# A minibinder for a DUF3263 protein, one mutation at a time

The surface covered by this binder was a patch of helices and loops, where isoleucine, valine, leucine, tyrosine and proline side chains lay among several arginines. It belonged to a DUF3263 domain-containing protein from Alphaproteobacteria. The binder was a 65-residue minibinder that met the patch with two helices. Every structure and every effect on binding described here was computed, and none was measured.

Target sequence: MAPPRPLTEDDAVNIWIARWIRVRPTELVRRYGCDPRRLYEIWEEVRFPGSRATALRIFQDRYPGLDTRIDPGPHRRVSTAPHPAQMSLFSDT

Starting binder sequence: SLRNLSRQDRLFLDLFLDYLRELERRGYSRREIRRHLRRFYDWFRIFISNPDVARFMRRIIRRYA

Structure prediction before any mutation:
């Protein structure tokens, strides 16, 4: 089985837009040939952490007025900042 | 037929029509409306499963030729 191509920031922007217009995650998996975890890493803002803001700017510019019909907020609370006690091991690098 | 559309197809059709109404409200020319609707269609058409929805969108776009 061939490995899928790596997702890019441009892909992440398009994946945000697709999420907001409620494209099913299974359709995105098929289109991008990726493990579903790659989608959720984007939506949880673990990967490409600027892509949601970029996607919103592009969406608003490309589709004037449609931003009132979507929920462009974060997917869910994503703990990307380590808890100091739990992540002190990583703080010296 | 545009009866009993899937949730995703209904969403895209509703978004397309809302977008058209917004462009008209903003006073875009017919040529500009066509261009914007074509861009919407070209980007989202791969997510449309019912061919009647895609055909309807193309018919609307042609009215702004």
């Amino acid at each position: 089985m061939a490995p899928p191509r790596p997702l890019t920031e441009d892909d992440a922007v398009n994946i945000w837009i697709a999420r907001w217009i409620r494209v099913r995650p299974t359709e995105l998996v098929r289109r991008y040939g990726c493990d579903p975890r790659r989608l959720y890493e984007i939506w949880e803002e673990v990967r490409f952490p600027g892509s949601r803001a970029t996607a919103l700017r592009i969406f608003q510019d490309r589709y004037p007025g449609l931003d009132t019909r979507i929920d462009p907020g974060p997917h869910r609370r994503v703990s990307t900042a380590p808890h100091p006690a739990q992540m002190s091991l990583f703080s010296d690098t | 037929s545009l009866r009993n559309l899937s949730r995703q197809d209904r969403l895209f059709l509703d978004l397309f029509l809302d977008y058209l109404r917004e462009l008209e409200r903003r006073g875009y020319s017919r040529r500009e409306i066509r261009r914007h609707l074509r861009r919407f269609y070209d980007w989202f058409r791969i997510f449309i499963s019912n061919p009647d929805v895609a055909r309807f969108m193309r018919r609307i776009i042609r009215r702004y030729a």

In the starting model, the binder's first helix laid Leu11, Phe12 and Leu15 around target Ile21, paired Asp18 with target Arg69, and brought Tyr19 up to the target loop containing Tyr63 and Pro64. Its second helix presented a row of aromatic residues, Phe40, Trp43, Phe44 and Phe47. Each trial compared a variant with the baseline, meaning the best design up to that point.

Trial 1. In silico, the Trp43→Phe variant's affinity improved over that of the starting design. The tryptophan, on the binder's second helix, had rested against target Asn14 and Ile17, and phenylalanine touched the same residues. The contacts alone therefore did not explain the gain, although a smaller ring with no polar group may have sat more comfortably against this target helix. The variant became the baseline.

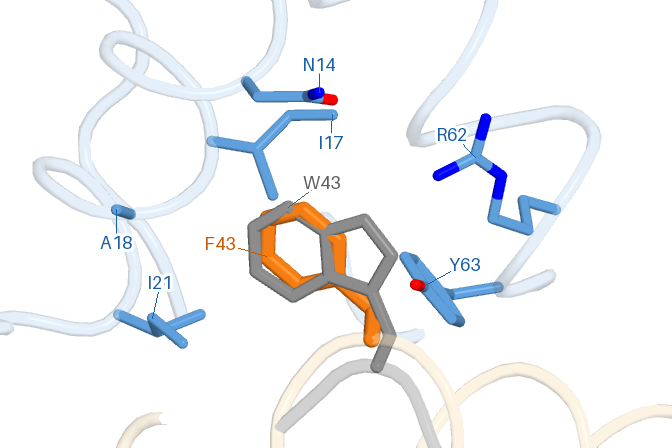
Trp43→Phe is shown with the old side chain in gray, the new one in orange, and target residues including Asn14, Ile17, Ala18 and Ile21 in blue. The close-ups each come from a single predicted structure, whose polar contacts are dashed; the text goes by what most predictions agree on, which may be fewer bonds.

Trial 2. Under Tyr19→Leu, predicted affinity for the target went up. On the first helix, tyrosine had hydrogen-bonded to the backbone of target Arg62 and leaned on Tyr63, Pro64 and Leu66. Leucine kept only Tyr63 and Leu66. Elsewhere, binder Leu23 gained a contact with target Pro64 as binder Tyr28 lost one, and binder Phe43 reached target Ala18. A compact hydrophobic residue may have let the helices settle in a way that outweighed the lost hydrogen bond. Leu19 was carried forward.

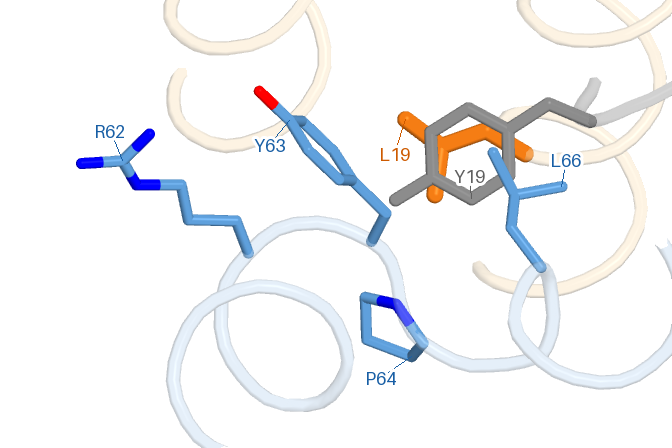
Tyr19→Leu is shown with target Arg62, Tyr63, Pro64 and Leu66.

Trial 3. Phe47→Leu was predicted to be highly detrimental to binding relative to the baseline. From the second helix, the phenylalanine ring had spanned target Val23, Leu28 and Arg31, whereas leucine reached only Val23. Binder Gln8 picked up a contact with that valine, but binder Phe40 lost target Leu66 and binder Phe43 lost target Ala18. Hydrophobic character alone was apparently too little at a site that suited the length and flat face of a ring. Phe47 stayed.

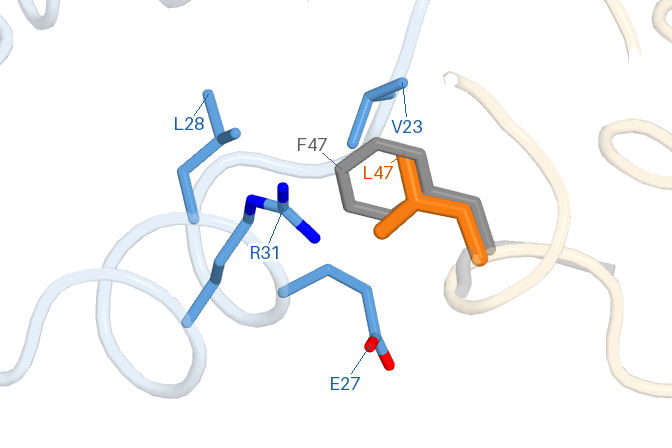
Phe47→Leu is shown with target Val23, Glu27, Leu28 and Arg31.

Trial 4. Set against the baseline, the Leu23→Phe variant was computed to bind far more weakly. Both side chains touched target Pro64 from the first helix, and the differences appeared on the second. There, binder His36 lost its contact with Pro64, binder Arg39 lost its salt bridge to target Asp61, and binder Phe40 parted from target Leu66. The bulkier ring may have wedged this part of the binder away from the target loop. The mutation was dropped.

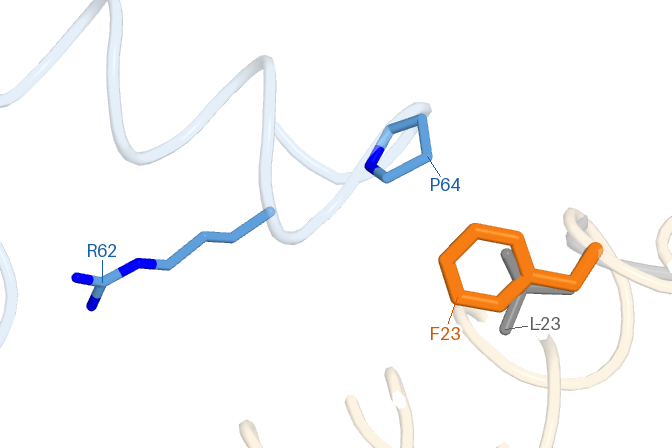
Leu23→Phe is shown with target Arg62 and Pro64, with the old binder superimposed on the new pose.

Trial 5. The Phe47→Tyr mutation was expected to leave the binder about as able to bind the target as the baseline. Tyrosine preserved the ring's contacts with target Val23, Leu28 and Arg31 and added one with Glu27. Alongside the leucine result, this suggested that the aromatic ring was what mattered, while a hydroxyl could be accommodated without clear benefit. The baseline kept Phe47.

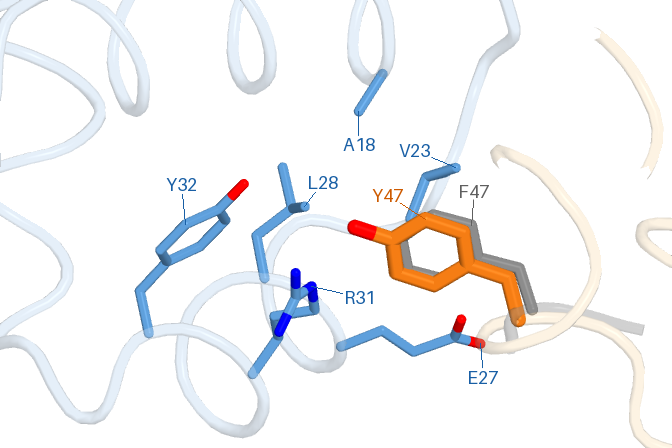
Phe47→Tyr is shown among target residues including Val23, Glu27, Leu28 and Arg31.

Trial 6. Introducing Phe40→Ile into the binder decreased its predicted affinity. Phenylalanine on the second helix had lain against both Tyr63 and Leu66 of the target, but isoleucine held only Tyr63. The salt bridge from binder Arg39 to target Asp61 also disappeared. Isoleucine is shorter and branches close to the backbone, so it probably could not cover the same stretch of hydrophobic surface. Phe40 was retained.

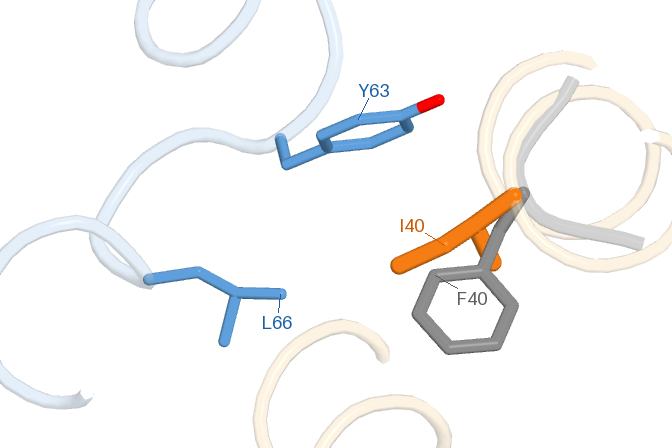
Phe40→Ile is shown with target Tyr63 and Leu66.

Trial 7. In silico, the Phe40→Asp variant's affinity declined sharply relative to the baseline. Aspartate still touched target Tyr63 and even formed a hydrogen bond with it, but it did not reach Leu66. Binder Leu15 also lost its contacts with target Leu66 and Arg69. Taking a charged group out of water and placing it against a hydrophobic patch is costly, which could explain why this loss was larger than the one with isoleucine. The baseline was unchanged.

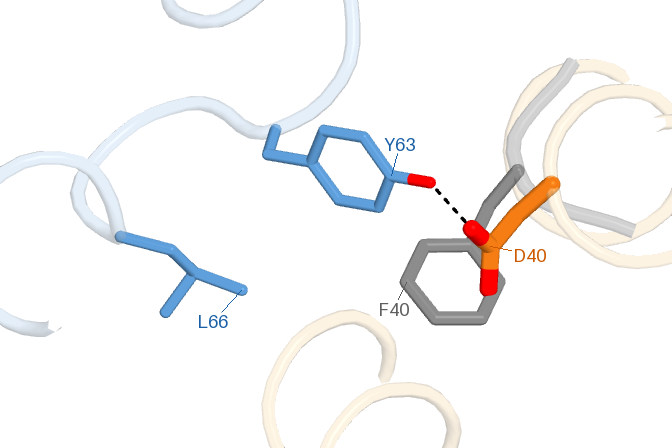
Phe40→Asp is shown with target Tyr63 and Leu66.

Trial 8. Under Phe43→Tyr, modelled affinity went down steeply. In the baseline, phenylalanine contacted target Asn14, Ile17, Ala18 and Ile21. Tyrosine hydrogen-bonded to both the backbone and side chain of Asn14 and stayed against Ile17, but gave up Ala18 and Ile21. Binder Phe44 gained a contact with target Ile17, while binder Arg39 lost its salt bridge to target Asp61. Satisfying the hydroxyl may have pulled the ring out of its hydrophobic seat. Since tryptophan had also ranked below phenylalanine, the site seemed to prefer a compact, wholly nonpolar ring, and Phe43 remained.

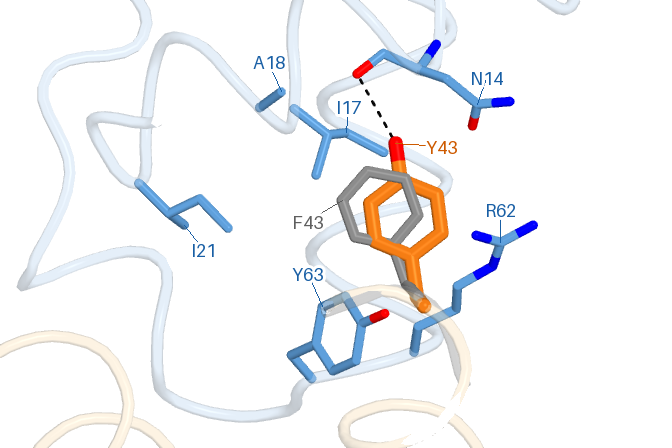
Phe43→Tyr is shown among target residues including Asn14, Ile17, Ala18 and Ile21.

Trial 9. Leu11→Arg was predicted to be beneficial for binding relative to the baseline. By this stage the leucine, on the first helix, touched only target Arg22. Arginine lay along target Ile21 and Arg22 and made hydrogen bonds to the backbone of target Ile21 and Arg69. This put a positive charge near that of Arg22, which would ordinarily be unfavorable. The long side chain's ability to reach backbone oxygens appeared to outweigh the repulsion, and Arg11 joined the baseline.

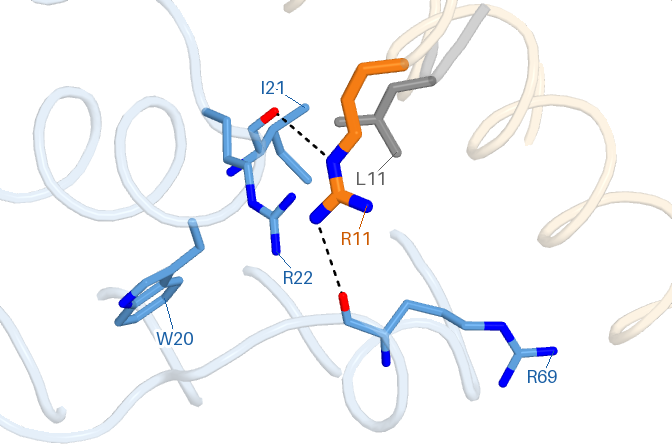
Leu11→Arg is shown with target Trp20, Ile21, Arg22 and Arg69.

Trial 10. The Ile46→Asp variant and the baseline were computed to bind about equally well. Isoleucine on the second helix had rested against target Arg31, and aspartate replaced that contact with a salt bridge to the same residue. Arginine offers both a hydrocarbon stem and a charged tip, so the mutation plausibly exchanged one modest interaction for another. Ile46 was kept.

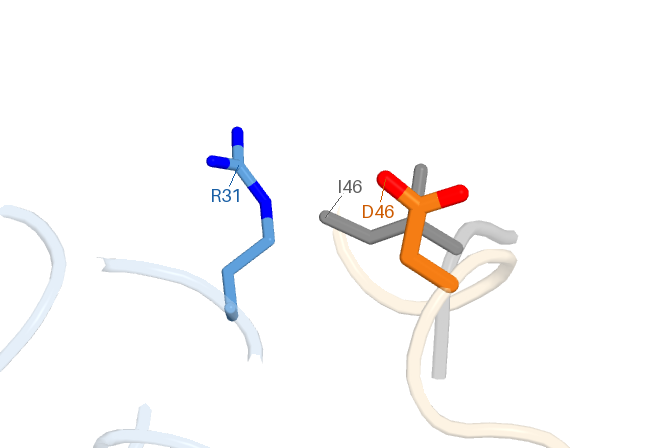
Ile46→Asp is shown with target Arg31.

Trial 11. The Phe44→Val mutation was expected to leave the binder better able to bind the target. Phenylalanine on the second helix had contacted target Ile21 and Tyr63, while valine only grazed Ile21. The neighboring binder residue, Phe43, gained a contact with Ile21, and binder Arg11 lost its hydrogen bond to that residue's backbone. Valine's own contacts did not account for the improvement. One possibility is that removing a large ring relieved crowding among the binder's aromatic residues. Val44 was carried forward.

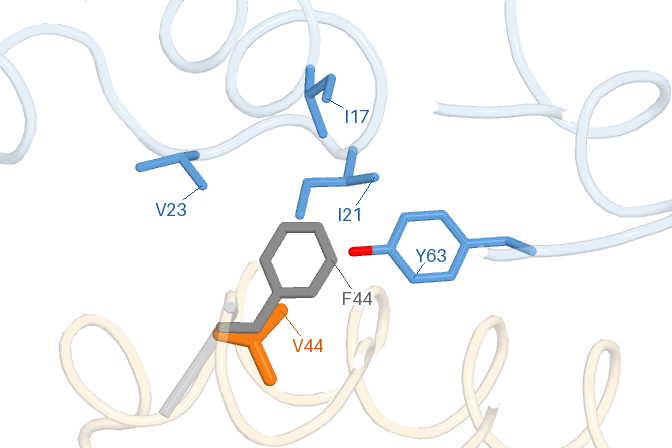
Phe44→Val is shown with target Ile17, Ile21, Val23 and Tyr63.

Trial 12. Introducing Arg11→Tyr left the binder's predicted affinity essentially unchanged. In the current baseline, arginine hydrogen-bonded to the backbone of target Trp20 and Arg69 and lay beside Arg22. Tyrosine kept the bond to Arg69, rested on target Ile21 and Arg22, and removed the close pairing of positive charges. A long side chain with a hydrogen-bond donor at its tip thus seemed sufficient, whether charged or not. Arg11 stayed in place.

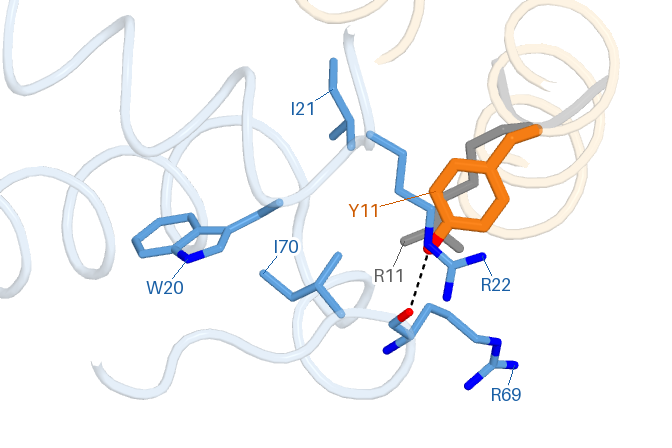
Arg11→Tyr is shown with target Trp20, Ile21, Arg22, Arg69 and Ile70.

Trial 13. Phe47→Tyr came up again, now in a binder carrying Arg11 and Val44, and its affinity in silico was on par with the baseline. Here phenylalanine contacted target Val23, Glu27 and Leu28, and tyrosine added Arg31. As in trial 5, a somewhat wider footprint brought no clear advantage, supporting the idea that either ring suited this site. Phe47 was again retained.

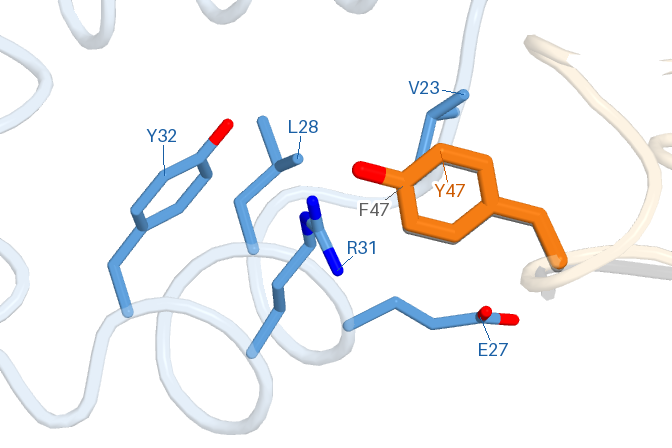
Phe47→Tyr is shown with target Val23, Glu27, Leu28, Arg31 and Tyr32.

Trial 14. Under Leu15→Ile, computed affinity went down. Leucine on the first helix had bridged target Ile21, Leu66 and Arg69, but isoleucine reached only Ile21. Binder Arg11 also lost its hydrogen bonds to the backbone of target Trp20 and Arg69, and binder Phe40 lost target Leu66. Because leucine and isoleucine are isomers, shape was the likely cause: branching nearer the backbone leaves less bulk at the tip to span the site. Leu15 stayed.

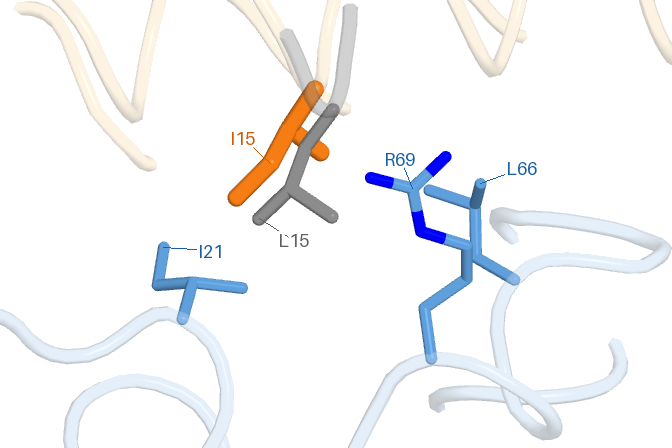
Leu15→Ile is shown with target Ile21, Leu66 and Arg69.

Trial 15. Gln8→Met was predicted to be roughly neutral for binding. Glutamine, early in the first helix, had touched target Arg24 and hydrogen-bonded to its backbone and to target Glu27. Methionine gave up those bonds and lay against target Val23, Arg24 and Glu27. The added packing apparently made up for the lost polar interactions without exceeding them, and the baseline kept Gln8.

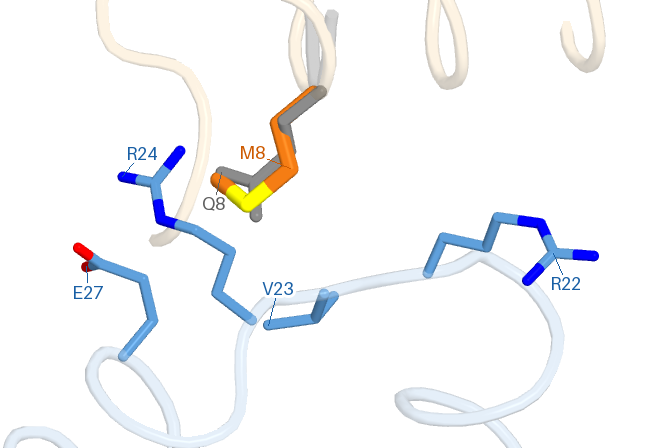
Gln8→Met is shown with target Arg22, Val23, Arg24 and Glu27.

Trial 16. Compared with the baseline, the Leu15→Phe variant was modelled to bind about the same. Phenylalanine retained leucine's contacts with target Ile21, Leu66 and Arg69 and extended to Ile70, while binder Phe40 gained target Ile21. Binder Arg11 lost its hydrogen bonds to the target backbone, just as it had with isoleucine at position 15. The contrast between those variants suggested that coverage of the patch mattered more than these bonds, or that the extra packing compensated for them. Leu15 was retained.

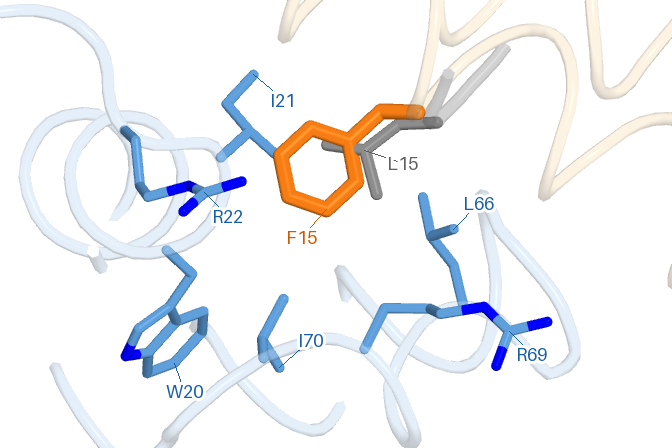
Leu15→Phe is shown among target residues including Ile21, Leu66, Arg69 and Ile70.

The best design of the series was the variant from trial 11, carrying Leu11→Arg/Tyr19→Leu/Trp43→Phe/Phe44→Val. It was predicted to bind far better than the starting design, and its interface was modelled with confidence.

Final binder sequence: SLRNLSRQDRRFLDLFLDLLRELERRGYSRREIRRHLRRFYDFVRIFISNPDVARFMRRIIRRYA

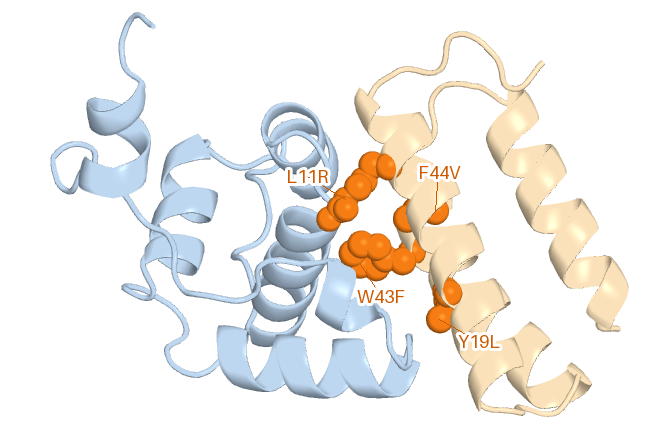
The whole final complex is shown with the target in pale blue, the binder in pale orange, and the side chains that differ from the start as orange spheres.

Taken together, the predictions favored a well-fitted hydrophobic face over target Ile17, Ile21, Val23, Leu28, Tyr63 and Leu66. On the binder's second helix, that meant phenylalanine at 40 and 43, phenylalanine or tyrosine at 47, and the smaller valine at 44. On the first helix, it meant leucine or phenylalanine at 15, leucine at 19 and 23, and a long hydrogen-bond donor at 11, either arginine or tyrosine, that could reach the target backbone. Binder positions 8 and 46 accepted both the polar and the nonpolar residues tried. Binder Phe12 and the salt bridge from Asp18 to target Arg69 appeared in both the starting and final models, but their importance was not tested.

The predictions argued against shortening the binder's rings at 40 and 47, putting a negative charge at 40, adding a hydroxyl at 43, branching close to the backbone at 15, and adding bulk at 23. New hydrogen bonds at 40 and 43 did not make up for lost hydrophobic contact. In these models, the target favored nonpolar side chains of the right shape at the center of the interface, with polar contacts around them.